# Editing an antibody against an Elsinoe Fido domain protein

An arginine stands out from a leucine-rich helical surface on the target, a Fido domain-containing protein from Elsinoe. The binder is an antibody Fv. Every structure and outcome here is computed, and none of these binders has been made or measured.

Target sequence: MATIRSTHFLTAANVQTLHRLIMGMEIPLSQPSMLSSACESPANLQHYTGETNKFQIASHLAEKVARNHPFQDGNKRTSLLAADVFLRLNGAHLSVGGSQAIDELANAQVNVVTGRWTGEELGKYYQKIGTH

Starting design: VH: EVQLQESGPSLVKPSQTLSLTCSVTGDDYIIPLWSWIRKFPGNKLEYMGYILGEFWISYHPSLKSRISITRDTSKNQYYLQLNSVTTEDTATYYCAREDSPYWGQGTSVTVSS VL: DIVLTQSPATLSVTPGDSVSLSCRASQSIFSYLHWYQQKSHESPRLLIKYISQPDSGIPSRFSGSGSGTDFTLSINSVETEDFGMYFCQQSMRTPYTFGGGTKLEIK

A model of the two together, with the target as the first chain:
């Protein structure tokens, strides 16, 4: 039998802080409800589907931040950082080797924003490159 | 609680590379930002740069050509390299965390022939 | 880069005096102004964050005020343990910068 640990979710305030840090300045939210919705969605996914795969929960967060577009700029970078931070809070991380892996991560975020990938496909990619 | 401690050489010759390590202990689930700051003789502080999460690094523009901040997640260690040092790089070097107001104890580095 | 100018450079006082330390920014930094104290042989210690919010455990004699570009750290009834360096720091825009400091010393 496996012991299930509580999942640590990011709040809207956490993601807004991450956005400020990656942009190097505070940029006011134009759509606060879109950020709140994005940050609540991973807990809802877990509640309604029973999802326990942290890479799938992380990719769902990234998908919602990127697609909900709560910030004027930097939504893709913030979505990736939010997923990275979520994984680290929950005992996992993305394993990145070299500049080509970073480019592949950026392309994965673009794939989700353009609809080429679903959040589930992004989660499979995160799991492939991640460590638990 | 988070604890930070700097380590490295106290004396470096001009033109060499200064390499420092920040060792982190404790559990922290908030913002994963680690910074390097230095204090010059005369009490001037300079924010050198930071690493955020796994991939995001920011450097002070005046240092960008010769600074490197890296990490080893398995050891919970953060590293500063400063290439081509001069006597003007003599300072006390600190590591710090953004979501923790406490800094490491600092390590004094002298650049001298 | 945002320049923070602190004045005076040195402030000599007797314990019990009340003092004000000034920090002026070269452009608006909104509320992203923080104050640090550094005593001899110690690391910097956060006193006040976001202009006026004391960090945990900071004595009530420390307070901050200001807005935009002009900021003040006030110390009511200076105690002997308060002597040392005081720095302001902005976190509105990278590179983050510090003021040149004010030395609070015994008269």
């Amino acid at each position: 039998m496996a012991t299930i640990r509580s999942t640590h979710f990011l709040t809207a305030a956490n993601v807004q802080t991450l956005h400020r840090l990656i942009m190097g300045m505070e940029i006011p939210l134009s759509q606060p409800s879109m950020l709140s919705s994005a940050c609540e969605s991973p807990a809802n996914l877990q509640h309604y589907t029973g999802e326990t795969n942290k890479f799938q929960i992380a990719s769902h967060l990234a998908e919602k931040v990127a697609r909900n577009h709560p910030f004027q700029d930097g939504n893709k970078r913030t979505s990736l950082l939010a997923a990275d931070v979520f994984l680290r809070l929950n005992g996992a991380h993305l394993s990145v080797g070299g500049s080509q892996a970073i480019d592949e991560l950026a392309n994965a975020q673009v794939n989700v924003v353009t609809g080429r990938w679903t959040g589930e496909e992004l989660g499979k990619y995160y799991q492939k490159i991640g460590t638990h | 609680e988070v604890q930070l401690q700097e380590s490295g050489p106290s004396l470096v010759k001009p033109s060499q590379t200064l390499s420092l390590t920040c060792s982190v202990t404790g559990d922290d689930y908030i913002i994963p930002l680690w910074s390097w700051i230095r204090k010059f003789p005369g009490n001037k502080l300079e924010y050198m740069g930071y690493i955020l999460g796994e991939f995001w690094i920011s450097y002070h523009p005046s240092l960008k050509s010769r600074i490197s901040i890296t990490r080893d997640t398995s050891k919970n260690q953060y590293y500063l390299q400063l290439n081509s040092v001069t006597t003007e790089d003599t300072a006390t070097y600190y590591c710090a965390r953004e979501d923790s107001p406490y800094w490491g104890q600092g390590t004094s580095v002298t650049v001298s022939s | 880069d945002i320049v923070l100018t602190q004045s005076p450079a040195t402030l000599s006082v007797t314990p019990g005096d009340s003092v004000s330390l000034s920090c002026r920014a070269s452009q608006s930094i909104f509320s992203y102004l923080h104050w640090y104290q550094q005593k001899s042989h110690e690391s910097p210690r956060l006193l006040i964050k976001y202009i006026s919010q004391p960090d945990s455990g900071i004595p009530s004699r420390f307070s901050g005020s200001g807005s935009g570009t002009d900021f003040t750290l006030s110390i009511n009834s200076v105690e002997t343990e308060d002597f040392g360096m005081y720095f302001c720091q902005q976190s509105m825009r990278t590179p983050y910068t510090f003021g040149g400091g004010t030395k609070l010393e015994i008269k």

Numbering is sequential along each chain. Binder residues are marked VH or VL, and unmarked residues are the target's.

That arginine, Arg88, forms a salt bridge with VH Glu54. The VH loops cover the helices around Leu21 and Leu81, while VL meets Arg20 and the loop from Gly24 to Glu26. This design is the first running best.

## VL Y32L and VL R93H

Is binding impaired by VL Y32L with VL R93H? Yes, severely, the prediction says. In the running best, VL Tyr32 of CDR-L1 lies against Arg20 and hydrogen-bonds to Glu26, while VL Arg93 of CDR-L3 rests on Met25. Leucine lacks the hydroxyl and histidine has less reach, but the mutant cannot be placed reliably, so the cause stays open.

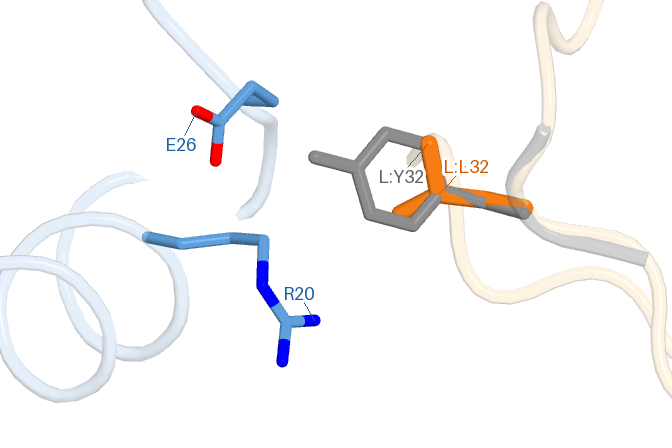
VL Y32L laid onto the earlier pose near Arg20 and Glu26, with the old side chain gray, the new one orange and target residues blue. Throughout, dashed lines are the polar contacts of just the one model drawn; the discussion ignores those that don't recur across predictions.

## VH G53V and VL R93K

Suppose VH G53V and VL R93K were present. Would this become a poorer binder? Yes, a far poorer one is predicted, with no dependable pose. VH Gly53 of CDR-H2 only grazes Leu81 and Asp84. Branched valine may strain that loop, or lysine, though still positive, may not replace arginine against Met25.

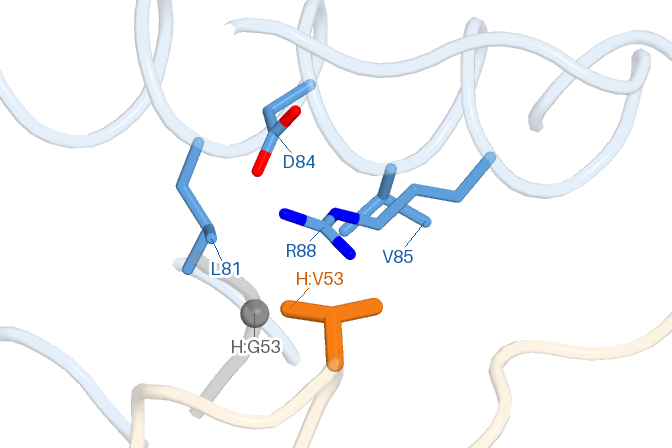
VH G53V beside Leu81, Asp84, Val85 and Arg88.

## VH L52S and VL Y32G

Is the binder improved by VH L52S with VL Y32G? It appears not; predicted binding worsens sharply. VH Leu52 sits against Leu21 and Leu81, a greasy patch that small, polar serine probably covers poorly. Glycine also removes the side chain facing Glu26. No trustworthy pose emerges to show which matters more.

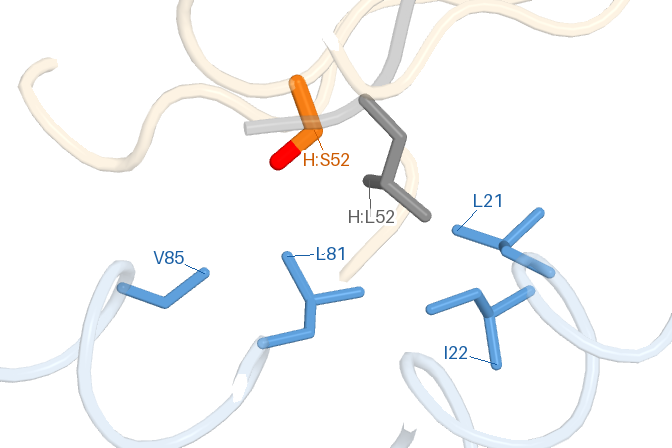
VH L52S with Leu21, Ile22, Leu81 and Val85.

## VH G53L and VH F55Y

Do VH G53L and VH F55Y favour binding or disfavour it? They favour it in the prediction, and this mutant becomes the running best. VH Leu53 leans on Arg88, whose long stalk offers a nonpolar surface. VH Phe55 lay against Asp84, Leu94, Val96 and Leu105; the tyrosine meets Leu81, Val96 and Ile102 and hydrogen-bonds to Asp84. Its ring and hydroxyl plausibly suit a greasy pocket edged by an acid.

The pose also shifts. VH Trp56 gains Ile102 and VL Phe30 gains Glu26, while VH Pro32 leaves Val85, VH Leu52 leaves Leu81, and VH Glu54 loses its backbone bond to Asp84. Neither edit can claim the gain alone.

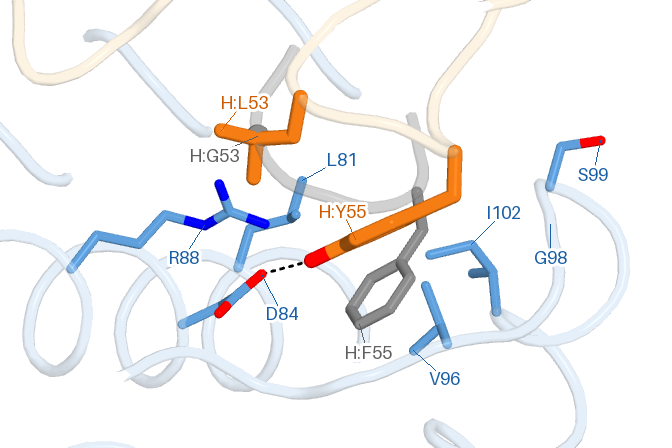
VH F55Y and VH G53L among Leu81, Asp84, Arg88, Val96 and Ile102.

## VH L53K and VL Y32W

Do VH L53K and VL Y32W hurt or help? They hurt predicted binding badly, leaving no credible pose. Lysine puts a positive charge where VH Leu53 touches Arg88, which may repel it. Tryptophan meanwhile brings a larger ring to the place beside Arg20 and Glu26.

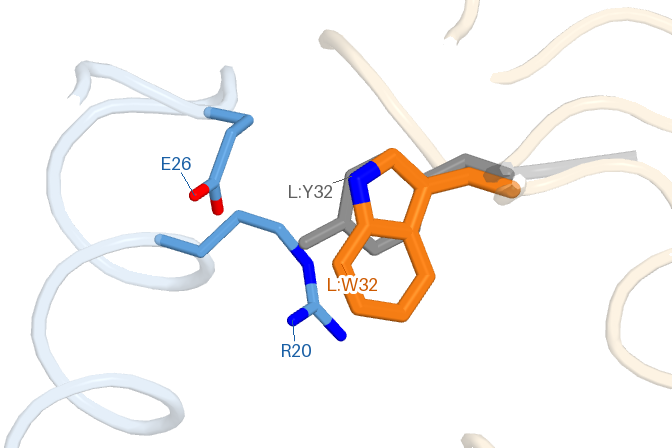
VL Y32W laid onto the earlier pose by Arg20 and Glu26.

## VH L52Y and VL Y32T

Is binding impaired by VH L52Y with VL Y32T? Yes, the computed binding is weaker. VH Tyr52 keeps the leucine's contact with Leu21 and adds Leu18 and Val85. VL Thr32 touches Glu26 but gives up the hydrogen bond and Arg20. Elsewhere, VH Tyr50 trades its bond to the Leu21 backbone for packing, and VL Thr94 stops packing against Gly24. The bulkier VH residue may unsettle its neighbours, though that edit is not isolated.

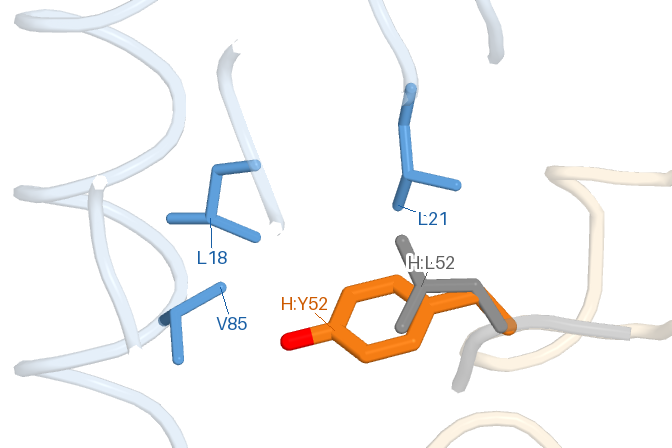
VH L52Y with Leu18, Leu21 and Val85, the old binder laid onto the new pose.

## VL Y32K and VL R93W

Suppose VL Y32K and VL R93W were present. Would the binder be poorer? Yes, much poorer in the model, and its placement is uncertain. Lysine could pair with Glu26 but would also approach positive Arg20. Tryptophan puts a rigid ring where flexible VL Arg93 meets Met25. Each replacement of that arginine has fared badly, though always with a partner edit.

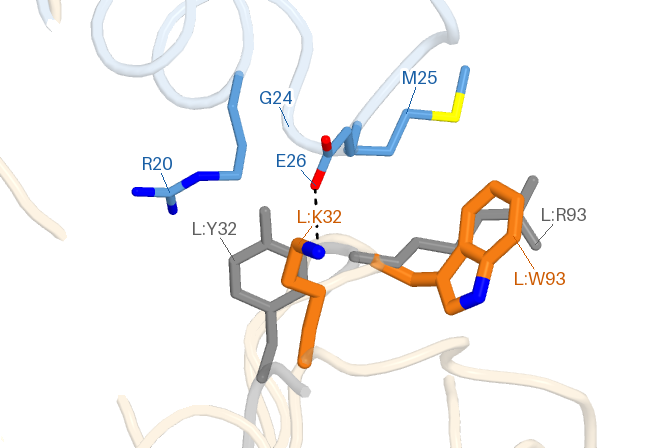
VL Y32K and VL R93W near Arg20, Gly24, Met25 and Glu26.

## VH Y50R and VL Y32F

Is the binder improved by VH Y50R with VL Y32F? It appears not; predicted binding falls steeply and no firm pose remains. VH Tyr50 of CDR-H2 hydrogen-bonds to the Leu21 backbone, and arginine may fit this largely nonpolar spot poorly. Phenylalanine keeps the ring of VL Tyr32 but cannot bond to Glu26.

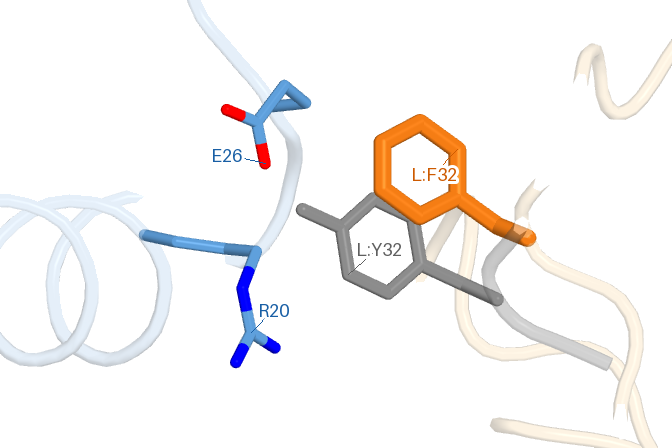
VL Y32F beside Arg20 and Glu26.

## VH I30M and VH L53K

Do VH I30M and VH L53K favour binding or disfavour it? They strongly disfavour it, by prediction, with no reliable pose. Methionine is longer and floppier than VH Ile30, which touches Leu89 from CDR-H1. Lysine at VH 53 now features in a second poor mutant, strengthening the suspicion that Arg88 repels it.

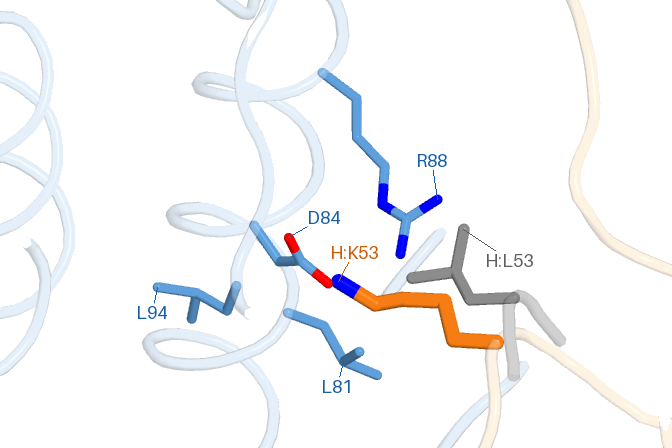
VH L53K laid onto the earlier pose near Leu81, Asp84, Arg88 and Leu94.

## VH I30V and VL Y32S

Do VH I30V and VL Y32S hurt or help? They help predicted binding, and both pass into the new running best. VH Val30 still touches Leu89, whereas VL Ser32 loses Arg20 and only brushes Glu26, so the tyrosine's hydrogen bond seems dispensable. VL Phe30 also leaves Glu26, but VH Ile31 gains Asn14, VH Tyr50 packs against Leu21, and VH Leu52 reaches Leu18. The smaller side chains may together let VH settle more snugly.

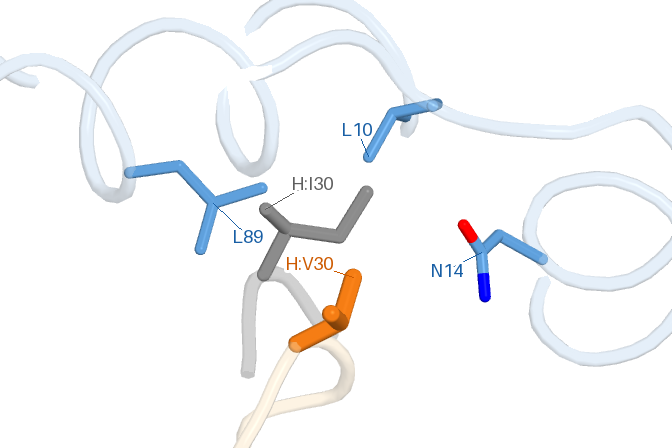
VH I30V with Leu10, Asn14 and Leu89, the old binder laid onto the new pose.

## VH Y29N and VH Y55N

Is binding impaired by VH Y29N with VH Y55N? Yes, heavily in the prediction, which yields no convincing pose. VH Tyr29 only skims Leu89, but VH Tyr55 nestles among Leu81, Val96, Gly98 and Ile102, bonding to Asp84 and, through its backbone, to Ser99. Asparagine is too small to fill that pocket, making VH Y55N the likelier cause.

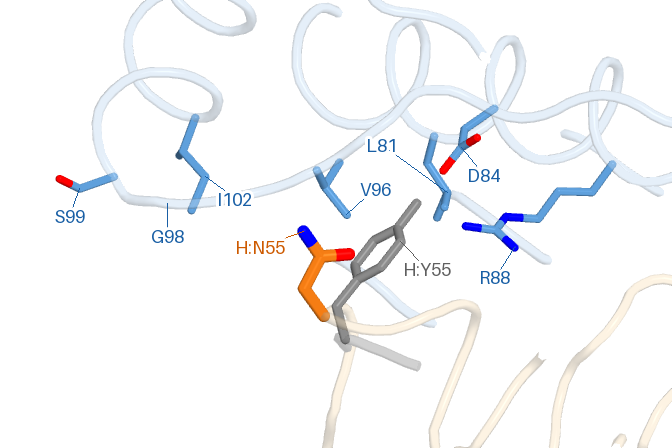
VH Y55N with Leu81, Asp84, Val96, Gly98, Ser99 and Ile102.

## VH V30S and VH L53E

Suppose VH V30S and VH L53E were present. Would the binder be poorer? Yes, far poorer, the model suggests. VH Glu53 keeps the contact with Arg88 and adds a salt bridge, but VH Ser30 nearly lets go of Leu89. VH Ile31 and VH Leu52 lose Leu18, and VH Tyr50 loses its bond to Leu21. The salt bridge and new contacts with His8, Leu21 and Val85 apparently cannot compensate.

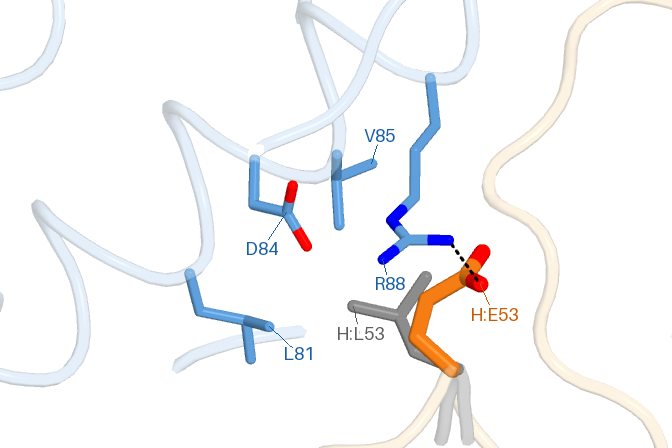
VH L53E near Leu81, Asp84, Val85 and Arg88.

## VH W56V and VH D99E

Is the binder improved by VH W56V with VH D99E? It appears so in the prediction, making this the running best. VH Trp56 touched Ile22 and Ile102; valine keeps Ile22 and takes up Leu81 instead, perhaps fitting more easily between the helices. VH 99, in CDR-H3, has no lasting target contact as either acid, so the contacts cannot explain any part it plays.

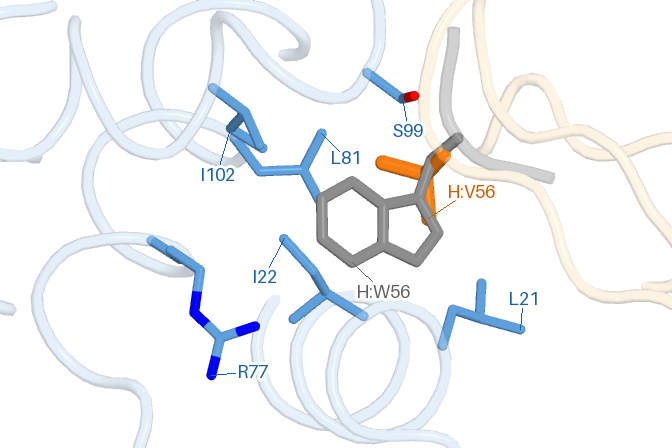
VH W56V among Leu21, Ile22, Arg77, Leu81, Ser99 and Ile102.

## VL S91T and VL M92Y

Do VL S91T and VL M92Y favour binding or disfavour it? Neither, it seems: predicted binding is about the same, and the running best stands. VL Thr91 presses on Arg20, which serine only grazed. VL Tyr92 adds packing with Met25 and Glu26 and keeps methionine's backbone bond to Glu26. These extra CDR-L3 contacts bring no evident gain.

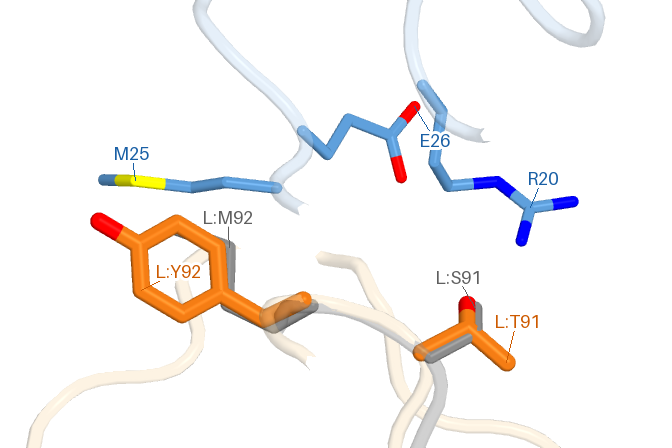
VL M92Y and VL S91T beside Arg20, Met25 and Glu26.

## What the target wants from a binder

The overall best carries VH I30V, G53L, F55Y, W56V and D99E with VL Y32S. It is predicted to bind far better than the start, with a confidently modelled interface.

Final design: VH: EVQLQESGPSLVKPSQTLSLTCSVTGDDYVIPLWSWIRKFPGNKLEYMGYILLEYVISYHPSLKSRISITRDTSKNQYYLQLNSVTTEDTATYYCAREESPYWGQGTSVTVSS VL: DIVLTQSPATLSVTPGDSVSLSCRASQSIFSSLHWYQQKSHESPRLLIKYISQPDSGIPSRFSGSGSGTDFTLSINSVETEDFGMYFCQQSMRTPYTFGGGTKLEIK

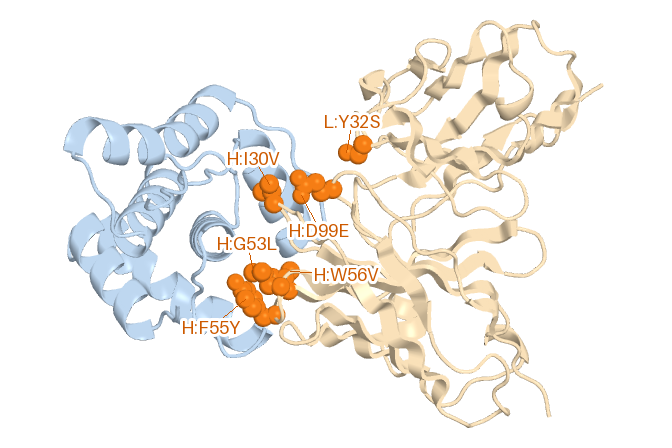
The whole final complex, target pale blue and binder pale orange, with side chains that differ from the start as orange spheres.

The predictions favour an interface carried by nonpolar VH side chains: Val30 on the target's Leu89, Ile31 on its Leu18, Leu52 across its Leu18, Leu21 and Leu81, and Val56 on its Ile22 and Leu81. They favour tyrosines at VH 50 and 55, combining packing with hydrogen bonds to the Leu21 backbone and Asp84. Arg88 takes VH Leu53 alongside the acidic VH Glu54.

In the best model, Arg20 pairs with VH Glu98 and VL Tyr96. VL Met92 and VL Thr94 bond to the target loop's backbone, VL Arg93 covers Met25, and a small serine suffices at VL 32.

The predictions discourage either charge at VH 53, small polar residues at VH 30, 52 or 55, a bulky ring at VH 52, and replacing VH Tyr50 or VL Arg93. Because every edit came in a pair, each of these preferences remains an inference.